Biochemist: The target is a bacterial PqqD family protein: METIDTILDFLRREGRLTELAVSPSGFVFDPRSGQSYTLNPTGVFFLTQLRDGGDAATAASAAAEQFGVSCALTRGAVEGFVRQLKRVLA

The starting binder is this nanobody, numbered sequentially along its chain: QVQLQESGGGLVQAGGSLRLSCAASGGVSSTDVLGWFRQAPGKEREFVAASSGGGFIMYYADSVRGRFTISRDNAKNTVYLEMNSLKPEDTAVYYCAADRRANLRRLVPESFDFWGQGTQVTVSS

This is the structural model for those sequences.
Amino acid sequence: METIDTILDFLRREGRLTELAVSPSGFVFDPRSGQSYTLNPTGVFFLTQLRDGGDAATAASAAAEQFGVSCALTRGAVEGFVRQLKRVLA
Amino acid sequence: QVQLQESGGGLVQAGGSLRLSCAASGGVSSTDVLGWFRQAPGKEREFVAASSGGGFIMYYADSVRGRFTISRDNAKNTVYLEMNSLKPEDTAVYYCAADRRANLRRLVPESFDFWGQGTQVTVSS
Repeated sequence: METIDTILDFLRREGRLTELAVSPSGFVFDPRSGQSYTLNPTGVFFLTQLRDGGDAATAASAAAEQFGVSCALTRGAVEGFVRQLKRVLA
Repeated sequence: QVQLQESGGGLVQAGGSLRLSCAASGGVSSTDVLGWFRQAPGKEREFVAASSGGGFIMYYADSVRGRFTISRDNAKNTVYLEMNSLKPEDTAVYYCAADRRANLRRLVPESFDFWGQGTQVTVSS
């Protein structure tokens, strides 16, 4: 089973996170695939944290503070988000 | 066995709104892609909207962007399509679809493994 850190290392090595065009409203354009999609506010926050080089634990802690929810919830959420990013970007 | 059941279709005036629901059962996972397609008489089935597993990522056909909103309730295994500012050209049978591979690179009917029976939406001018 691939760890979240392994997935993030792959996406970063491939330049996949930084090449996305992301608006504050959550609209995303991926120039490599030519696809567009929309992130919900939690997804925008996670992508921003991860593009800035944060690991999953840091992104989860930041989200817990930002959205006023438990860190246990945000750890599961960021893991789900990263796995979905891999499916979309890889 | 995955089963998808649409509801919420009907007749509505142009400019009006409808909300479609699709209840998924039979082993739909929170990681599966759920989406909506539609087919007008004499036309090919076309993509409308899709939600990734977890609900973080949503896709829309250009013709509906800004007017339709897809959302997902994983606790109920249900996906919704809120349709606003409806136009006569939105008249179609709307189908719920699921894809277990969660591959969102090709949002075409051939990429989806499971389909509902469809619900008719009719928009009168």

Structural biologist: Every structure and effect on binding here is a computed prediction, not a measurement.

Biochemist: Would you expect the binder replacements S52H and Y59F to help it engage the target?

Structural biologist: No, they should hinder engagement, so the starting design remains our reference, the best so far. There, S52 grazes target Q84 and Y59 rests against target Y37. The variant has no reliable placement, leaving the cause unclear.

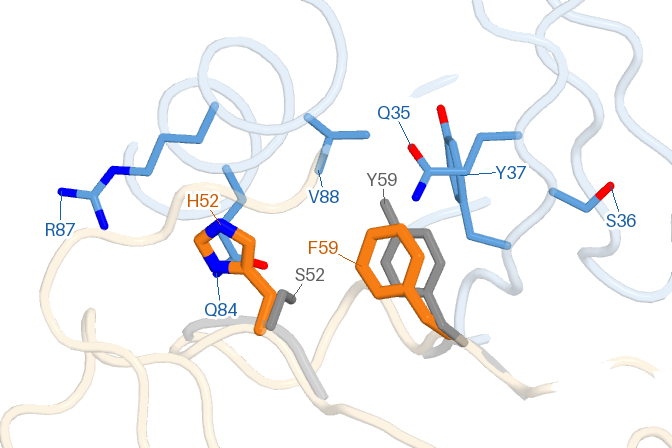
Binder Y59F and S52H near target Y37 and Q84, with old side chains gray, new ones orange and target residues blue. The close-ups each come from a single predicted structure, whose polar contacts are dashed; some don't hold up in repeat predictions, and the text doesn't count them.

Biochemist: What's the binding outcome of G53D with G55M?

Structural biologist: No meaningful shift is predicted, so neither is kept. Both glycines only brush the target. D53 adds a salt bridge to target R87 and a backbone hydrogen bond to target Q84, while M55's backbone bonds to target N40. Losing glycine's flexibility may offset those gains.

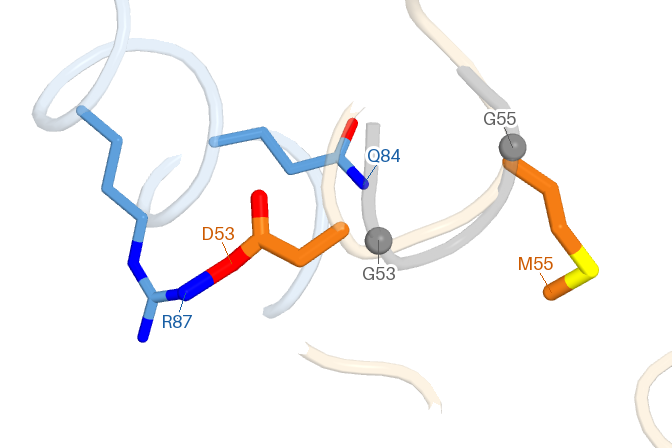
Binder G53D and G55M with target Q84 and R87.

Biochemist: Does S52Q with F56G bind tighter or looser than the reference?

Structural biologist: Looser, by prediction, with no dependable pose. Glycine removes the ring that nestles against target T42, F46, A77 and F81, plausibly costing hydrophobic burial, though S52Q may contribute.

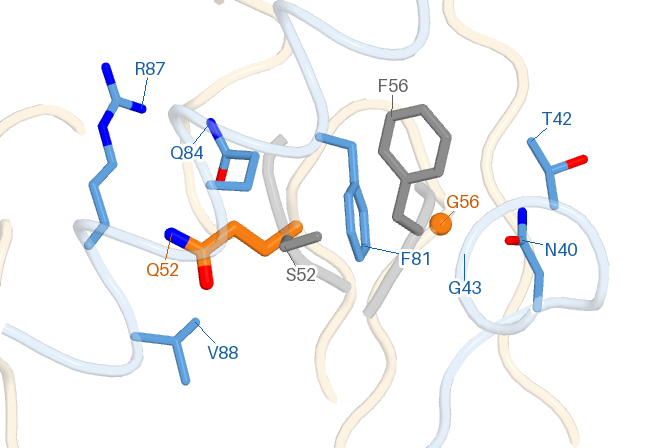
Binder F56G and S52Q, overlaid on the earlier pose, near target F81 and Q84.

Biochemist: True or false: I57H with M58Y changes binding very little.

Structural biologist: False; predicted binding deteriorates. I57 contacts target Y37, L39, Q84 and V88, while M58 pairs backbones with target T38. The variant's pose is uncertain, but polar histidine may suit that largely greasy surface poorly.

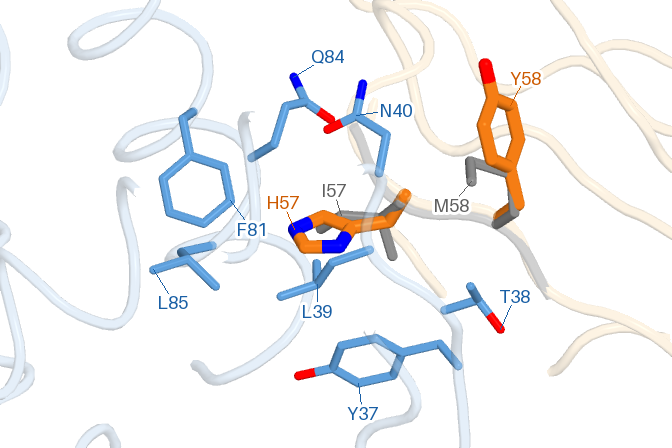
Binder I57H and M58Y, overlaid on the earlier pose, beside target Y37, T38 and L39.

Biochemist: Is the combination of V28I, T31S and L34M an improvement?

Structural biologist: Yes, a predicted improvement, and it becomes the reference. Binder positions 28 and 34 make no lasting target contact before or after, and S31 loses threonine's backbone hydrogen bond to target R87. Binder R105 gains packing against target Q35, but other contacts disappear, so the interface doesn't readily explain the gain.

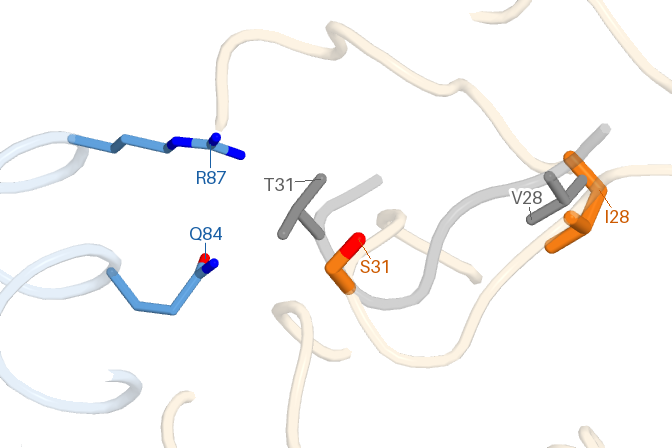
Binder T31S and V28I with target Q84 and R87.

Biochemist: Would you expect S52G, G55E and F56E to help?

Structural biologist: No, they should hinder engagement severely. No trustworthy pose emerges. The binder gives up serine's packing against target Q84, and a charge replacing F56 is probably costly to bury against the target's hydrophobic helices.

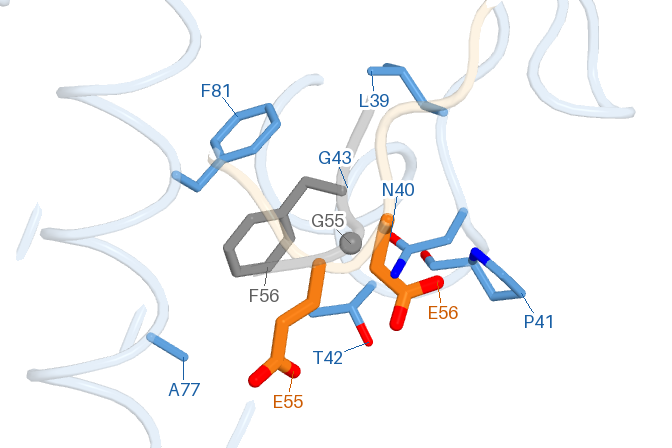
Binder F56E and G55E, overlaid on the earlier pose, near target N40 and F81.

Biochemist: What comes of D32Y with V108P?

Structural biologist: An improvement in computed binding, and both carry forward. Neither position steadily touches the target, before or after. Elsewhere, binder Y59 gains a hydrogen bond to target Q35 and binder L104 settles against target V88, suggesting an indirect effect on loop shape.

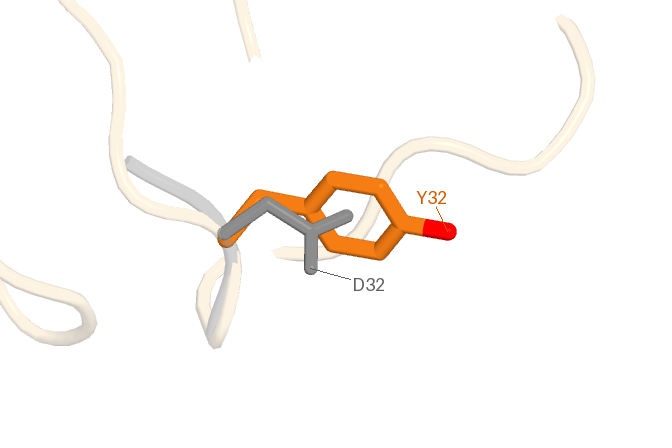
Binder D32Y, with no target residue close enough to draw.

Biochemist: Is the M34L and A102G variant tighter or looser?

Structural biologist: Much looser, as modelled. Binder position 34 stays out of contact, but positions 100 and 102 lose backbone hydrogen bonds to target R87. Glycine may slacken that loop, CDR3, although reverting M34 could also matter.

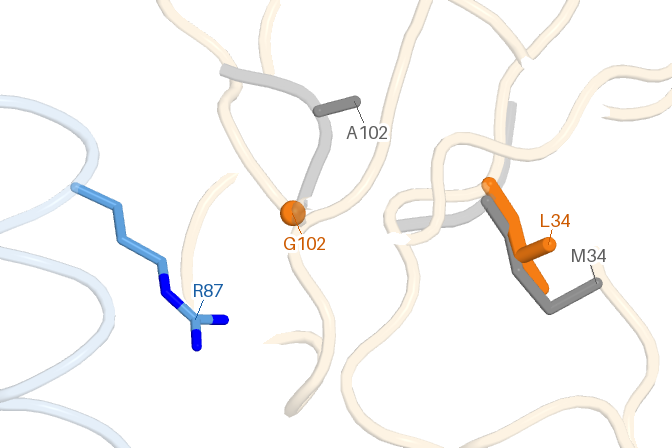
Binder A102G and M34L with target R87.

Biochemist: True or false: G55F with R105K makes little difference.

Structural biologist: False; predicted binding deteriorates sharply, with no credible pose. In the reference, G55 and R105 make backbone hydrogen bonds to target N40 and Q35, respectively. Lysine keeps the charge, so arginine's shape may matter, or phenylalanine may crowd its loop.

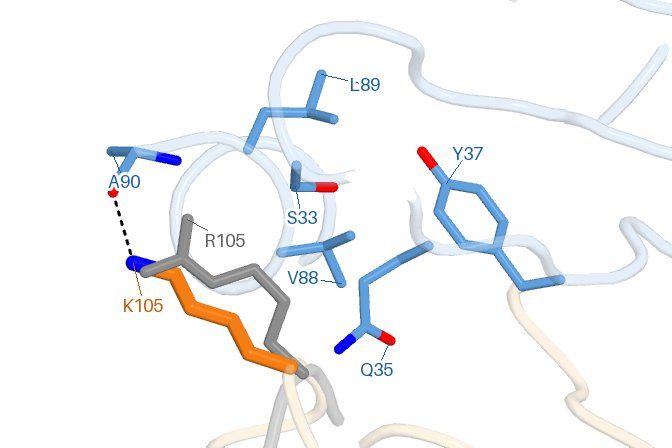
Binder R105K near target Q35 and V88.

Biochemist: Do S52T, F56L and Y59R improve on the reference?

Structural biologist: No, they're a predicted step backward. T52 still touches target Q84, but L56 no longer reaches target A77 or G80. R59 keeps the hydrogen bond to target Q35 yet loses tyrosine's packing along that strand. Both rings probably supply useful surface.

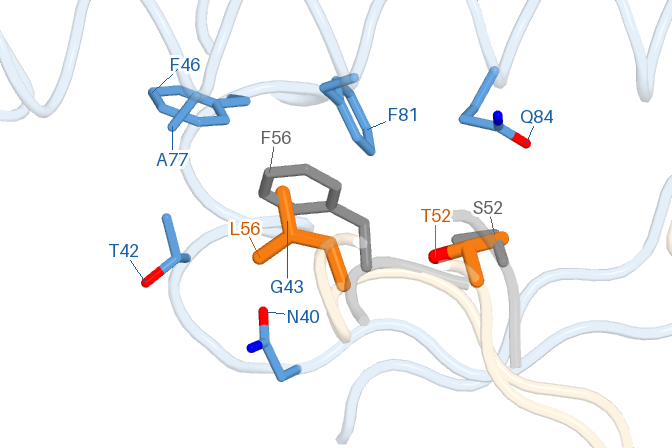
Binder F56L and S52T near target A77, F81 and Q84.

Biochemist: Should G55Q with R105F help engagement?

Structural biologist: No, it should hinder it greatly. The variant cannot be placed reliably. It may disturb G55's backbone bond to target N40 or R105's bonding and packing with target Q35.

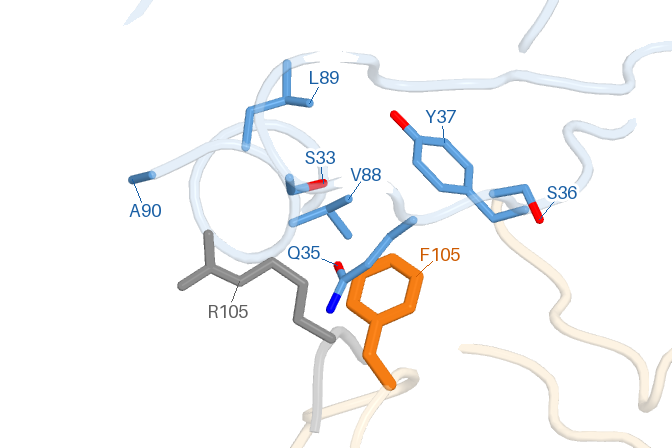
Binder R105F near target Q35, Y37 and V88.

Biochemist: What's the outcome of S52T with F56W?

Structural biologist: A large predicted reduction in binding. T52 retains contact with target Q84. Tryptophan gains target G43 and Q84 but loses target F46, and binder Y59 loses its hydrogen bond. The bigger ring may fit less snugly, though its effect isn't isolated.

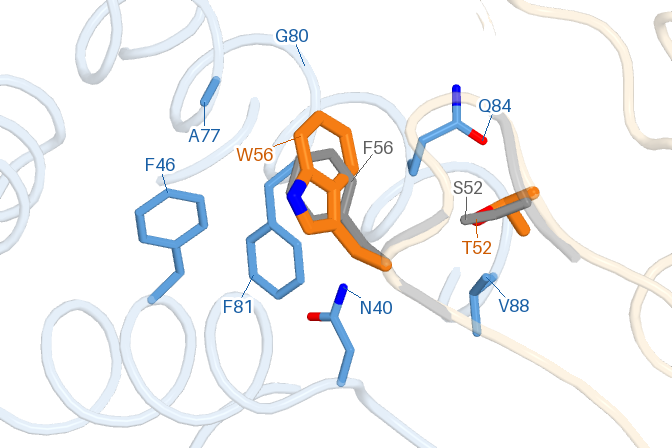
Binder F56W and S52T near target F46, F81 and Q84.

Biochemist: Tighter or looser with V33A and A102D?

Structural biologist: Much tighter, by prediction, making this the reference. D102 keeps alanine's backbone bond to target R87, adds a salt bridge to it, and both touches and hydrogen-bonds target Q84. Binder S52 and G53 also gain hydrogen bonds to that glutamine. Aspartate plausibly complements this polar, positive patch, but V33A, out of contact before and after, may contribute indirectly.

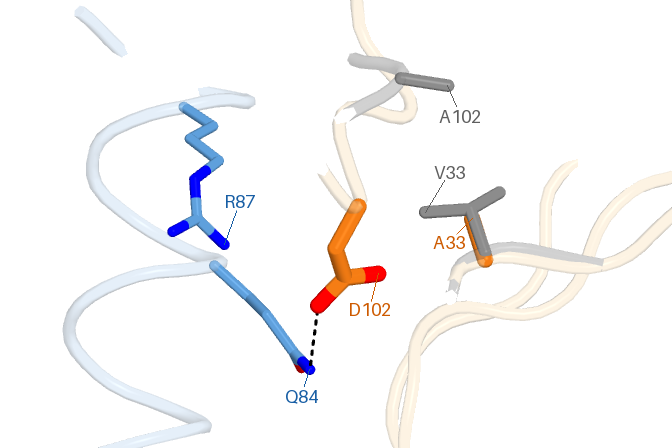
Binder A102D and V33A with target Q84 and R87, the old binder overlaid on the new pose.

Biochemist: True or false: G53D, Y59R and L104D barely alter binding.

Structural biologist: False; computed binding falls steeply. D53 trades a backbone bond to target Q84 for a salt bridge with target R87, and D104 pairs with target K86 where leucine skimmed target V88. However, binder D102 loses its salt bridge and its hold on target Q84, and R59 covers less of the target strand. The aspartates may compete for one arginine.

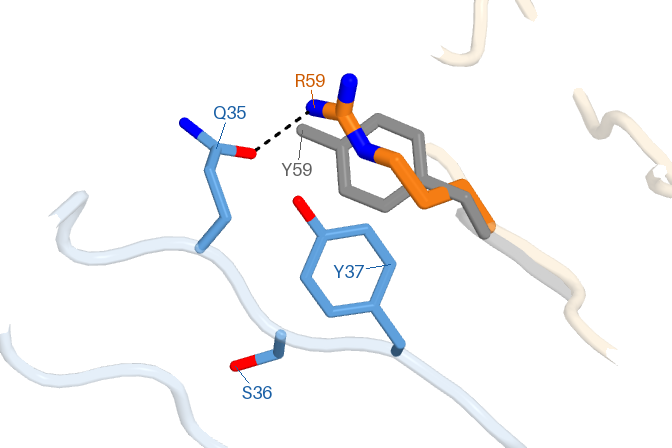
Binder Y59R beside target Q35, S36 and Y37.

Biochemist: Is S52D with F56A an improvement?

Structural biologist: No, it's modelled as a step backward. D52 loses serine's hydrogen bond to target Q84. A56 preserves backbone pairing with target N40 but, of the ring's packing partners, retains only target F81, probably leaving that patch underfilled.

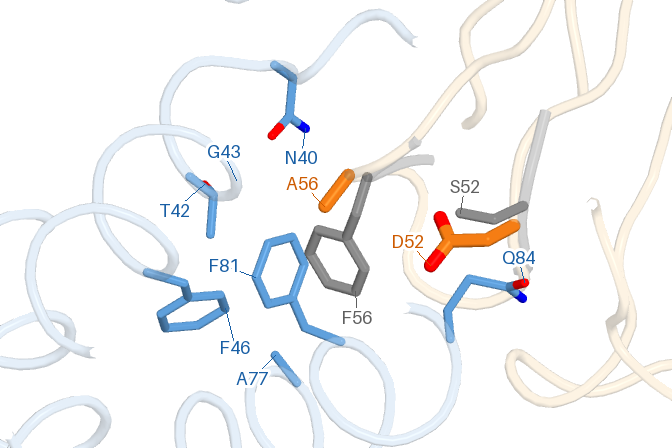
Binder F56A and S52D near target N40, F81 and Q84.

Biochemist: Would you expect M58Q with R105M to help?

Structural biologist: No, engagement should suffer badly. M58 lies along target T38, L39 and N40, while R105 now touches target V88 and hydrogen-bonds the backbone of target A90. Methionine cannot donate that bond, and glutamine may pack less well, but without a dependable pose those explanations are tentative.

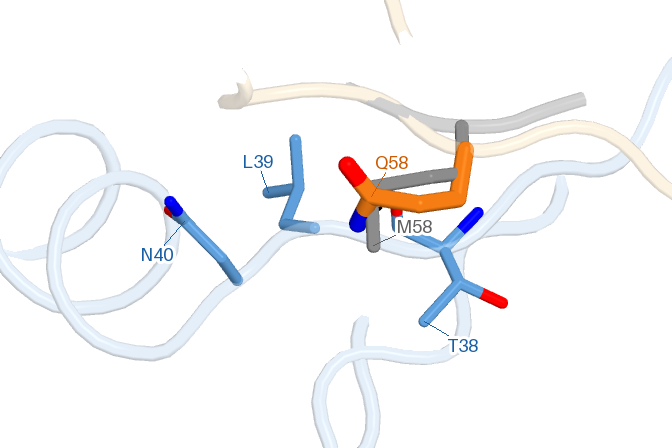
Binder M58Q beside target T38, L39 and N40.

Biochemist: What's the outcome of a round with S52A, I57Q and R105I?

Structural biologist: A large expected reduction, with no convincing pose. The replacements remove side chains that hydrogen-bond target Q84 and A90, and put a polar group where I57 meets target Y37, L39 and F81. Any of these could hurt.

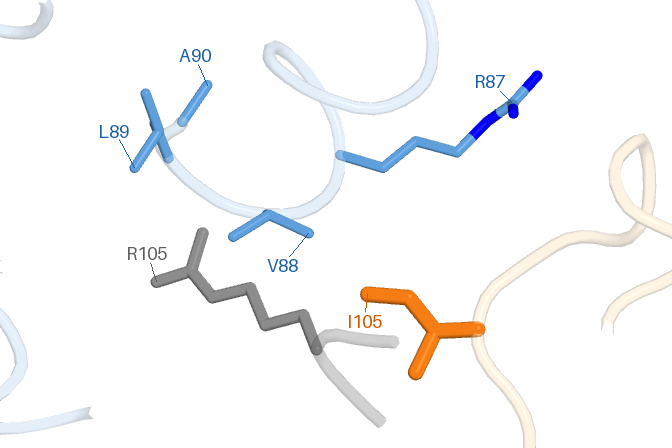
Binder R105I, overlaid on the earlier pose, near target V88 and A90.

Biochemist: Is I57T with M58T tighter or looser?

Structural biologist: Far looser, the predictions say, and the placement is unresolved. Shorter, more polar threonines probably cannot cover the target's Y37 to N40 stretch as isoleucine and methionine do.

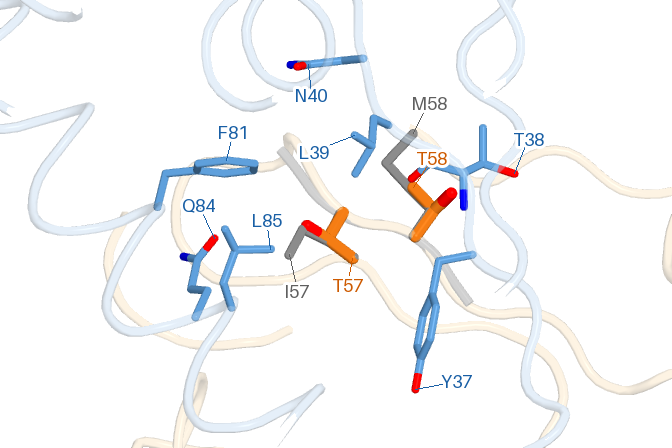
Binder I57T and M58T, overlaid on the earlier pose, beside target Y37, T38 and L39.

Biochemist: True or false: G55M with F56L changes binding very little.

Structural biologist: False; modelled binding deteriorates greatly, with no reliable pose. Both original residues hydrogen-bond target N40 through the backbone. G55M appeared in a neutral round, which casts suspicion on losing F56's ring, though that round had a different partner replacement and reference.

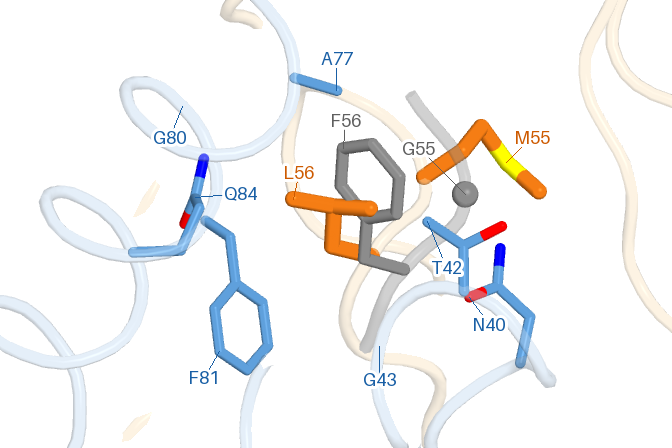
Binder F56L and G55M near target N40, A77 and F81.

Biochemist: Which design comes out best overall?

Structural biologist: The one carrying V28I, T31S, D32Y, V33A, L34M, A102D and V108P. It is predicted to bind far better than the start, with a confidently modelled interface: QVQLQESGGGLVQAGGSLRLSCAASGGISSSYAMGWFRQAPGKEREFVAASSGGGFIMYYADSVRGRFTISRDNAKNTVYLEMNSLKPEDTAVYYCAADRRDNLRRLPPESFDFWGQGTQVTVSS

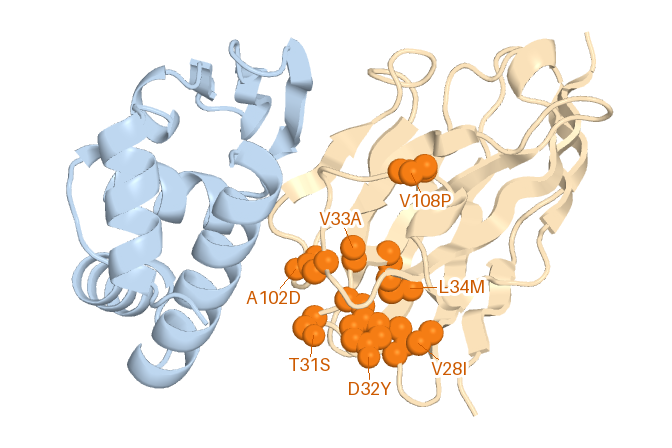
The final complex, with the target pale blue, the binder pale orange and side chains that differ from the start as orange spheres.

Biochemist: What does this target want from a binder?

Structural biologist: The predictions favor a CDR2 loop that pairs backbones with target T38 and N40. They prefer phenylalanine at binder position 56 against the hydrophobic helices, then nonpolar I57 and M58 and aromatic Y59 along the target strand. Small binder residues S52, G53 and G55 supply hydrogen bonds to target Q84 and N40. In CDR3, they favor acidic D102 facing target Q84 and R87, and arginine at 105 reaching the target's C-terminus.

They disfavor resizing binder F56, making positions 57 and 58 polar, replacing R105, or crowding more acids around D102. Replacements outside the interface also appear to matter. Because every round combines replacements, each single-position preference remains an inference.